# Reading a nanobody interface, one replacement at a time

The target is ATP synthase subunit delta from Bacillota, possibly a single domain of it: MAGIAAKSYSDALFTLAQEEQKLDAFKADLCMMDEQLKAYPDFMRVLTHPKIHKEEKKQTLASVFGSEVNHMVLNFAKLLIDKSRFQSFHDITREFVKQYNKVNNIEVAHVRTAKKLDAAEITRLKSMLEKKLLKTVELKIQEDPDLLAGLRIKINDMVLDNTARSRMDNLKQLAQSEPVQES

The starting binder is a nanobody, numbered sequentially along its chain: EVQLVESGGGLVQPGGSLRLSCAASGFILYYYVMSWVRQAPGKGLEWIGRIILTIPPKYNPSLESLVTISRDNSKNTLYLQMNSLRAEDTATYYCARHIAYERDYRTYLRMDVWGQGTTVTVSS

Predicted complex (target, then binder):
Amino acid sequence: MAGIAAKSYSDALFTLAQEEQKLDAFKADLCMMDEQLKAYPDFMRVLTHPKIHKEEKKQTLASVFGSEVNHMVLNFAKLLIDKSRFQSFHDITREFVKQYNKVNNIEVAHVRTAKKLDAAEITRLKSMLEKKLLKTVELKIQEDPDLLAGLRIKINDMVLDNTARSRMDNLKQLAQSEPVQES
Amino acid sequence: EVQLVESGGGLVQPGGSLRLSCAASGFILYYYVMSWVRQAPGKGLEWIGRIILTIPPKYNPSLESLVTISRDNSKNTLYLQMNSLRAEDTATYYCARHIAYERDYRTYLRMDVWGQGTTVTVSS
């Protein structure tokens, strides 16, 4: 099963990163590779294509990433090609980052905002959340014009929602109440 | 057999434009790092830029405003568009394929296949 296999690979890689005292470097390299693969879907398609020889896939991988990532991460990616498991790379990276954040007491806050936040606003939001959670907070910010105003923060399964969209939906529910029909 | 054949060189006036071609055979160029390199008379090799997959090309910063690298995958052909040409752009232009190799637990690239080159002369 993809989730079980991804966790197994991630756990093995995490253990290696701890033994080498390179957790930060492994995390950075995995995230960079994952971002590039998401940005360039043709790259992922090549690396997972059943009709492309594994040696050619590994050559392409090494050509793109070999000078930018440490050799242990590159060799891990080549192993995934050899095992025909490279489709799990995103999941493996996600599991690695989860374990990294747990060990380093980091909470990720996904912020959707109606308008772009400036640097001072970002700093204040980060500080507020860190005090509330007693953890280091990493913000992942995305503009969402559908919110109309305000922002929505998701941390794990908790959601803080003070958006114009949420307030408008509440008004819509009130407008559907029976006392308004005589109007 | 792996081969690269450049074409499109010739005489061009200063300020002119020229597009060079590099036809690849024996391999699919899309999967490899491909570069353009030039050598002016009496000078060493100068790297122009590279392309791989759909990743945006990377250029020598001194040439970035003057050149564009592209390719046509259906023709397995690499292109170099050059604009606003000057006398100092007179050179033999080569395309080259890179391969990755490991040394001392690090990965490096080297150019393993070259074309014979095509000569561009910028003159009045």

All structures here, and all verdicts on whether binding strengthens, weakens or holds steady, come from computation rather than measurement.

## Step 1: Y31D

Binder Y31, in the CDR1 loop, rests against target V46, I52 and E56 and makes a backbone hydrogen bond with T60. What happens when Y31D puts a short acid there?

Result: The modelled interface deteriorates sharply, and the starting design remains the baseline. The variant cannot be placed reliably on the target. Aspartate probably leaves the nonpolar V46 and I52 uncovered while bringing a like charge toward E56.

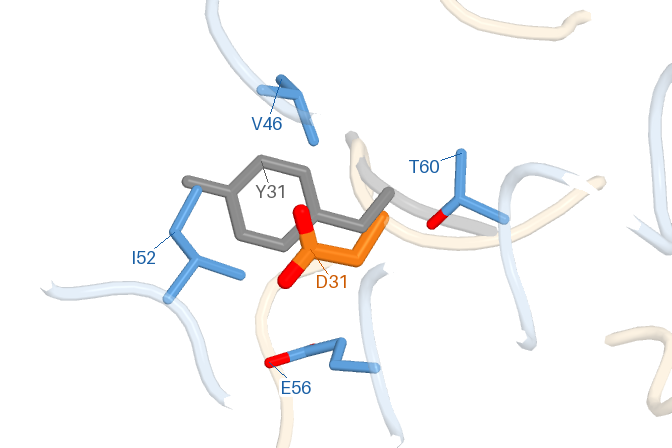
Y31D is laid onto the baseline pose, with the old side chain gray, the new one orange, and target V46, I52, E56 and T60 blue. Throughout, dashed lines are the polar contacts of just the one model drawn; the discussion ignores those that don't recur across predictions.

## Step 2: I99V

In the binder's CDR3, I99 only grazes target Q59. How does the design respond to I99V, which trims away one carbon?

Result: The predicted loss is large, so I99 stays. No dependable binding arrangement emerges. Such a faint contact does not explain the outcome, though isoleucine may help support the shape of CDR3.

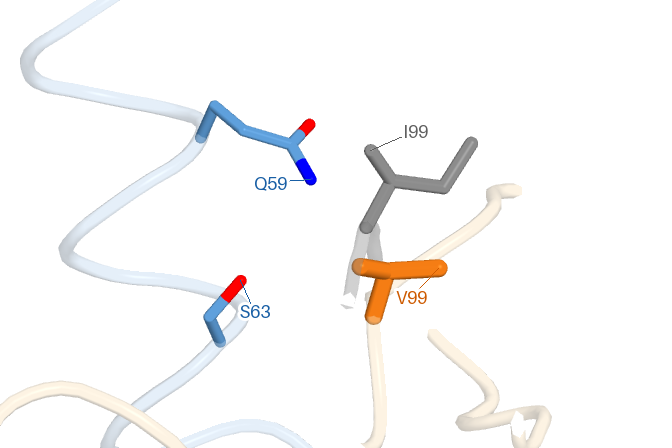
I99V is shown with target Q59 and S63.

## Step 3: T107N

Binder T107, also in CDR3, lies against target G66 and L74. What comes of T107N, an exchange of one polar side chain for another?

Result: The variant is far inferior by the score, and T107 is kept. Its position on the target is uncertain. Glycine lets a partner come close to the target helix, and asparagine may fit that space less well than branched threonine with its methyl group.

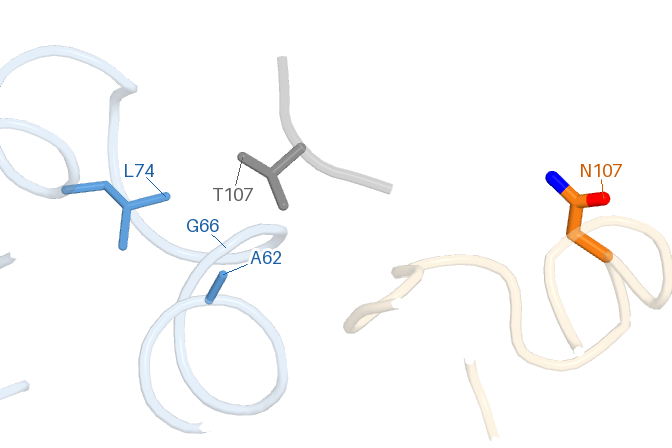
T107N is overlaid on the baseline pose beside target A62, G66 and L74.

## Step 4: Y30L

Y30 in the binder's CDR1 forms a hydrogen bond with target D42. How does Y30L, with its purely nonpolar side chain, compare?

Result: This is a predicted loss, and the baseline stands. The modelling yields no trustworthy complex. Leucine has no hydroxyl to offer the carboxylate of D42, so a missing hydrogen bond is a plausible cause.

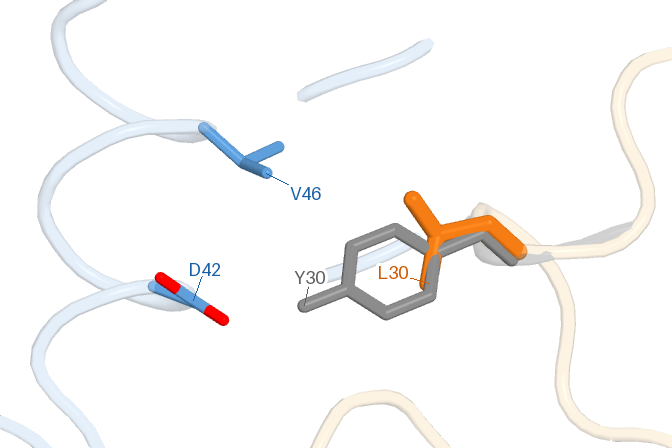
Y30L is superimposed on the baseline pose near target D42 and V46.

## Step 5: T54S

Binder T54, in CDR2, leans on target D42. What follows when T54S removes its methyl group and keeps its hydroxyl?

Result: The modelled interface improves, and T54S enters the baseline. S54 hydrogen-bonds with D42 through both backbone and side chain. Elsewhere, binder I99 settles against target Q59, while binder T107 loses touch with target L74. The smaller residue probably lets the loop sit more comfortably beside D42.

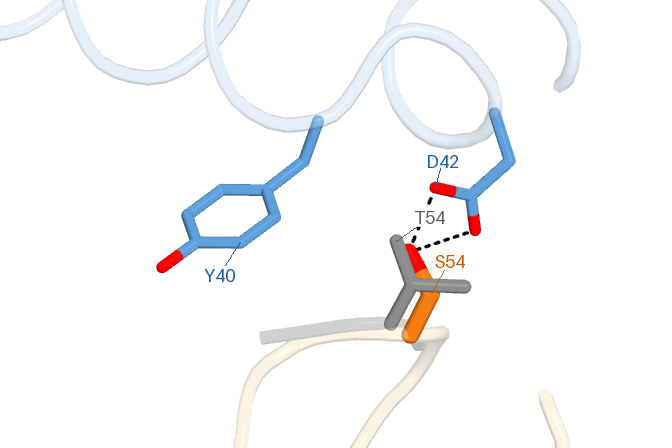
T54S appears next to target Y40 and D42.

## Step 6: S54K

Binder S54 now shares hydrogen bonds with the acidic target residue D42. What does S54K do by placing a long, positively charged side chain here?

Result: Lysine is inferior by the score, so serine remains. With no reliable placement, there is no evidence of a salt bridge to D42. The opposite charges look compatible, but lysine may be too long for a site where even threonine trails serine.

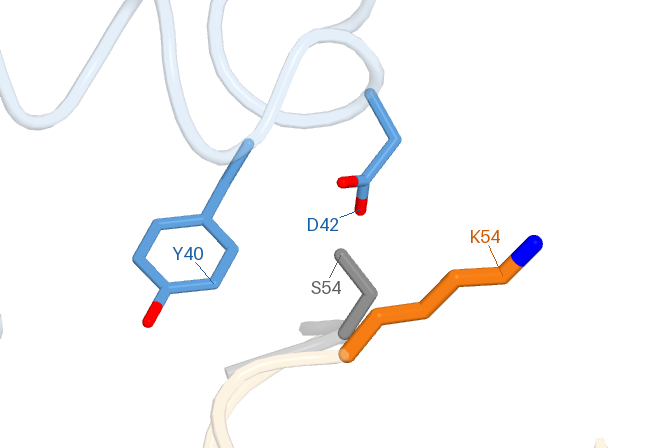
S54K is laid onto the baseline pose with target Y40 and D42.

## Step 7: T107S

In the current baseline, binder T107 sits against target G66. How does removing this threonine's methyl group, through T107S, play out?

Result: A large predicted loss follows, and the replacement is dropped. The variant finds no convincing position on the target. Since serine keeps the hydroxyl and asparagine is also polar, the likely requirement is threonine's methyl group or branched shape.

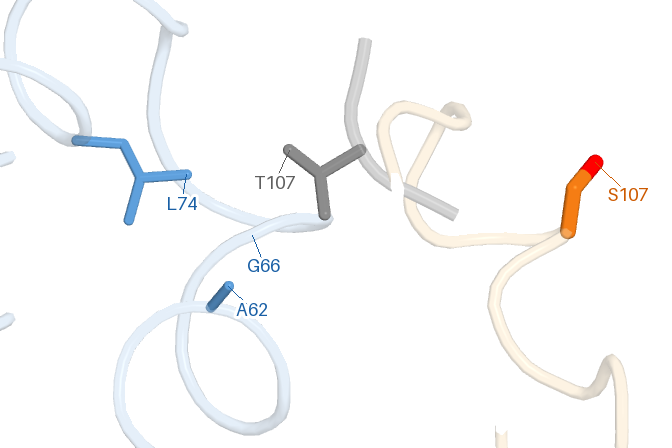
T107S is overlaid on the baseline pose near target A62, G66 and L74.

## Step 8: I55F

Binder I55, in CDR2, contacts target Y40 and V64. What is the effect of I55F, which introduces a larger, aromatic side chain?

Result: The replacement brings a predicted gain and joins T54S in the baseline. F55 keeps the contacts with Y40 and V64 and also reaches target F43. Its ring appears to cover this nonpolar, partly aromatic patch more fully than isoleucine can.

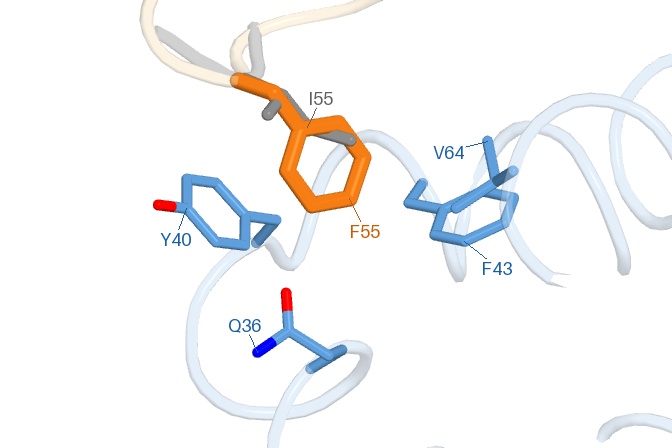
I55F is shown among target Q36, Y40, F43 and V64.

## Step 9: F55D

Binder F55 nestles against target Y40, F43 and V64. Where does F55D, a switch from ring to carboxylate, leave the design?

Result: The modelled interface deteriorates severely, and F55 is retained. No bound arrangement is predicted with confidence. Burying a charge against nonpolar groups is costly because it must shed water, and nearby target D42 may add repulsion.

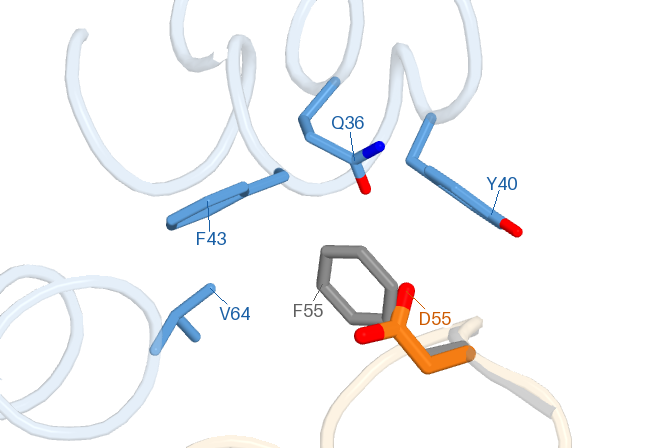
F55D is superimposed on the baseline pose with target Q36, Y40, F43 and V64.

## Step 10: I99L

Binder I99 now presses against target Q59. What happens with I99L, which keeps the same atoms but moves the branch point?

Result: By the score, leucine is far inferior, and the baseline keeps I99. The complex is too uncertain for its contacts to be read. Valine preserves the branching and leucine the volume, so their shared losses suggest that this position needs both.

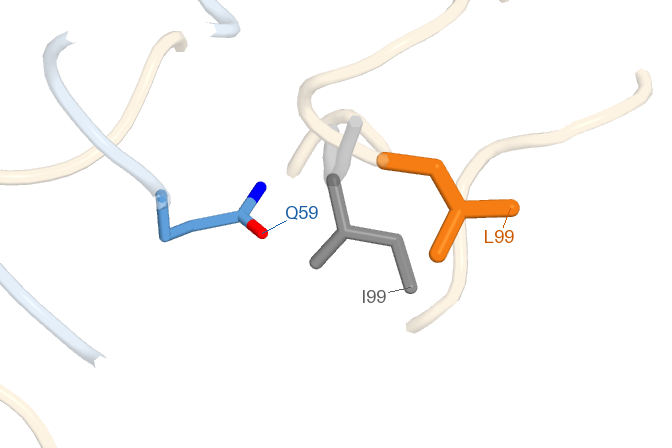
I99L is laid onto the baseline pose beside target Q59.

## Step 11: Y32Q

In this baseline, Y32 of the binder's CDR1 hydrogen-bonds to target E56. How does Y32Q fare, offering a flexible amide in place of the phenol?

Result: The outcome is a predicted loss, so Y32 stays. Q32 merely brushes E56, although binder A100 gains a backbone hydrogen bond with target Q59. Glutamine can donate hydrogen bonds, but the rigid tyrosine probably holds its donor in a better place for E56.

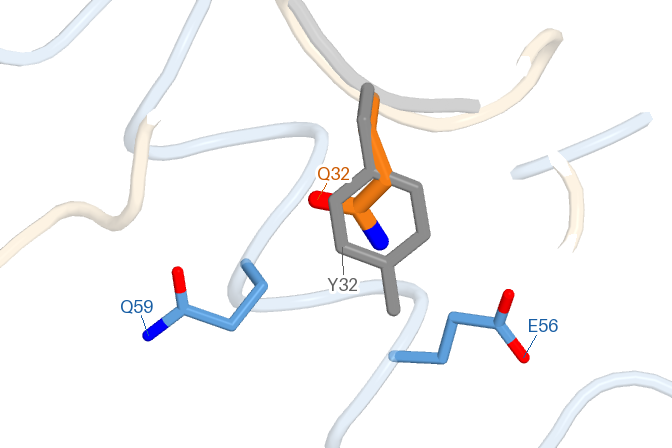
Y32Q appears with target E56 and Q59.

## Step 12: I28T

Binder I28, in CDR1, has no consistent contact with the target. What does the smaller, more polar side chain of I28T change?

Result: The variant is superior by the score, and I28T is carried forward with T54S and I55F. T28 makes only glancing contact with target E56, too little to explain the gain. Threonine may suit an exposed position better or subtly adjust CDR1.

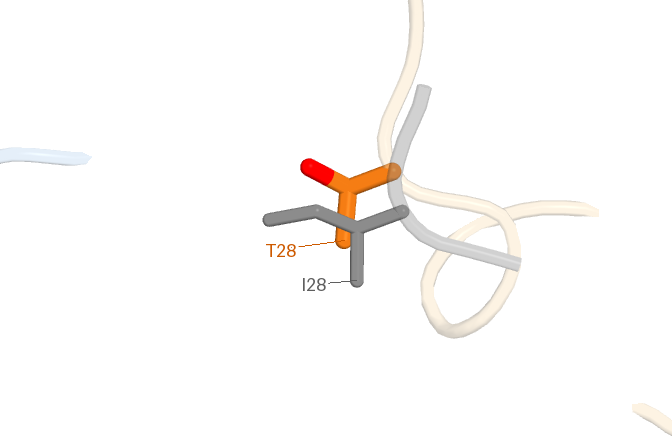
I28T is shown with no target residue near enough to draw.

## Step 13: E102N

E102 in the binder's CDR3 forms a salt bridge with target K78. What comes of E102N, which substitutes a shorter, neutral side chain?

Result: The modelled interface deteriorates greatly, leaving E102 in place. The variant has no well-defined position on the target. Asparagine lacks both the charge and the reach of glutamate, so it probably removes an anchor for CDR3.

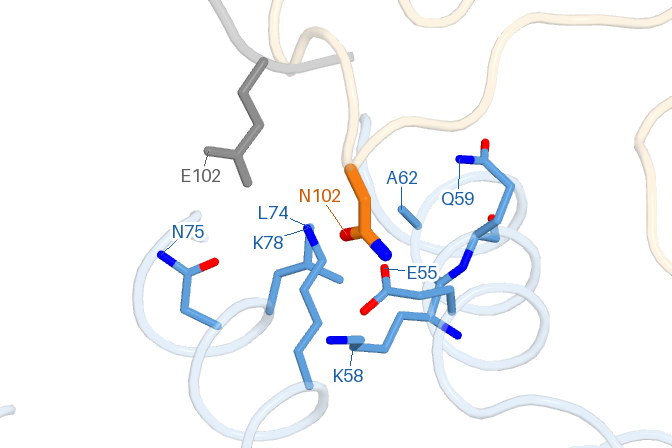
E102N is overlaid on the baseline pose amid target residues including K58, L74, N75 and K78.

## Step 14: Y32F

Binder Y32 now lies against target E56 and Q59 while still hydrogen-bonding to E56. How does the design take Y32F, which keeps the ring and removes the hydroxyl?

Result: Phenylalanine is inferior by the score and is not adopted. F32 hardly reaches E56, and binder Y31 also loses its packing against that residue. Together with Y32Q, this suggests that the site needs ring and hydroxyl combined.

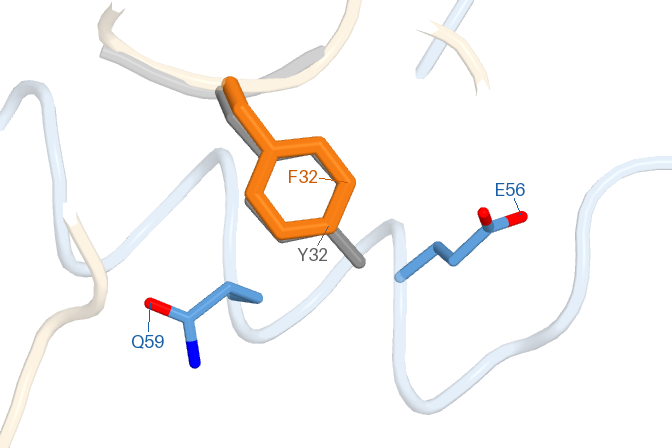
Y32F is shown beside target E56 and Q59.

## Step 15: S54T

In the present baseline, binder S54 only skims target Y40 and D42. What happens when S54T restores threonine in these surroundings?

Result: The reversal gives a predicted loss, so S54 remains. T54 rests on D42, but binder Y32 and I99 both lose their packing against target Q59. Serine is preferred even without its earlier hydrogen bonds, which suggests that its small size helps the other loops seat themselves.

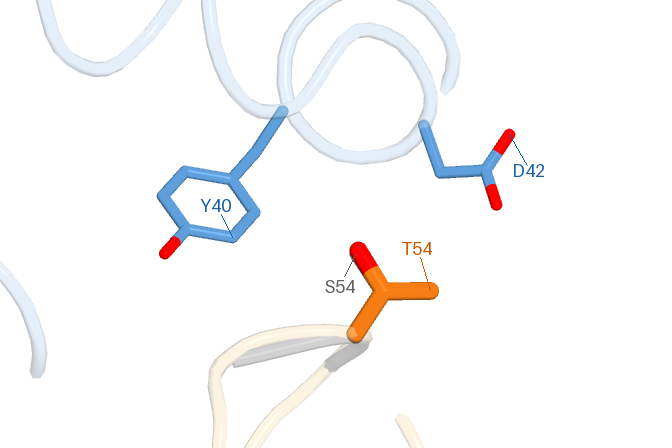
S54T appears alongside target Y40 and D42.

## Step 16: F55V

Binder F55 still spans target Y40, F43 and V64. How does F55V, smaller but still nonpolar, compare?

Result: The modelled interface deteriorates steeply, and the baseline holds. V55 keeps Y40 but gives up F43 and V64, and binder Y32 no longer lies against target Q59. Nonpolar character alone seems insufficient, as the side chain must also reach across the patch.

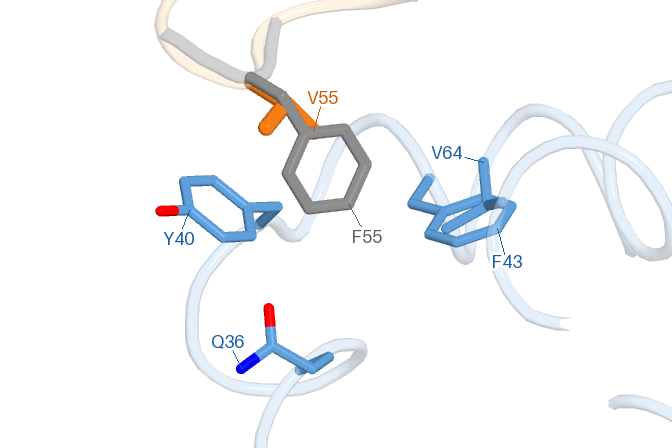
F55V is shown with target Q36, Y40, F43 and V64.

## Step 17: I99N

Binder I99 continues to rest against target Q59. What follows when I99N offers that glutamine a fellow amide?

Result: The predicted loss is large, and I99 is kept. No credible complex is obtained. As with valine and leucine, the likely problem is the loss of isoleucine's particular nonpolar shape, which may brace CDR3 as well as meet Q59.

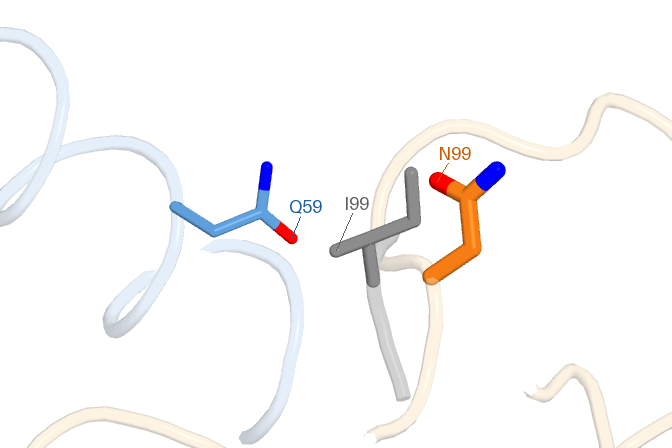
I99N is superimposed on the baseline pose next to target Q59.

## The final design

The best design of the series carries I28T, T54S and I55F. It is far superior to the start by the score, and its interface is predicted with moderate confidence.

Its sequence is: EVQLVESGGGLVQPGGSLRLSCAASGFTLYYYVMSWVRQAPGKGLEWIGRIILSFPPKYNPSLESLVTISRDNSKNTLYLQMNSLRAEDTATYYCARHIAYERDYRTYLRMDVWGQGTTVTVSS

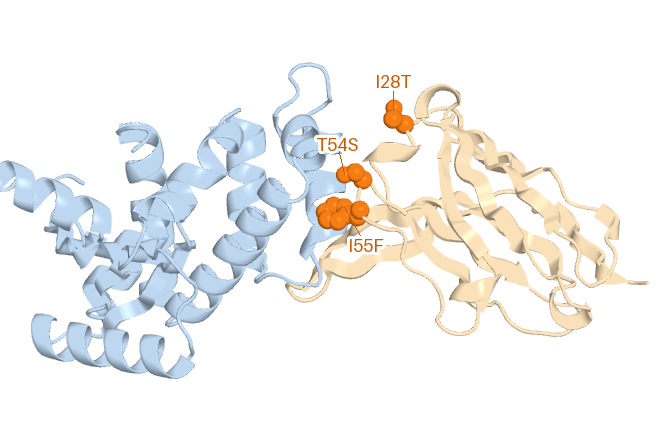
The whole final complex shows the target in pale blue and the binder in pale orange, with side chains that differ from the start as orange spheres.

## What this target wants from a binder

In CDR1, the predictions favor a run of tyrosines. Binder Y30 hydrogen-bonds to target D42, Y31 covers target V46, I52 and E56, and Y32 hydrogen-bonds to target E56 while lying against Q59. At binder position 28, threonine is preferred to isoleucine, for reasons the contacts leave open.

In CDR2, they favor a small serine at position 54 beside a large, nonpolar phenylalanine at 55, which spans target Y40, F43 and V64. In CDR3, they favor isoleucine at 99 against target Q59, glutamate at 102 paired with target K78, and threonine at 107 against target G66. Binder L53, P56, A100, Y105 and L109 also line the modelled interface, but their preferences are untested.

The predictions argue against aspartate at binder positions 31 and 55, extra bulk at 54, a smaller side chain at 55, giving up the tyrosine hydroxyl at 30 or 32, and a short, neutral residue at 102. They also call for caution with seemingly conservative replacements, since I99V, I99L and T107S each bring a large predicted loss.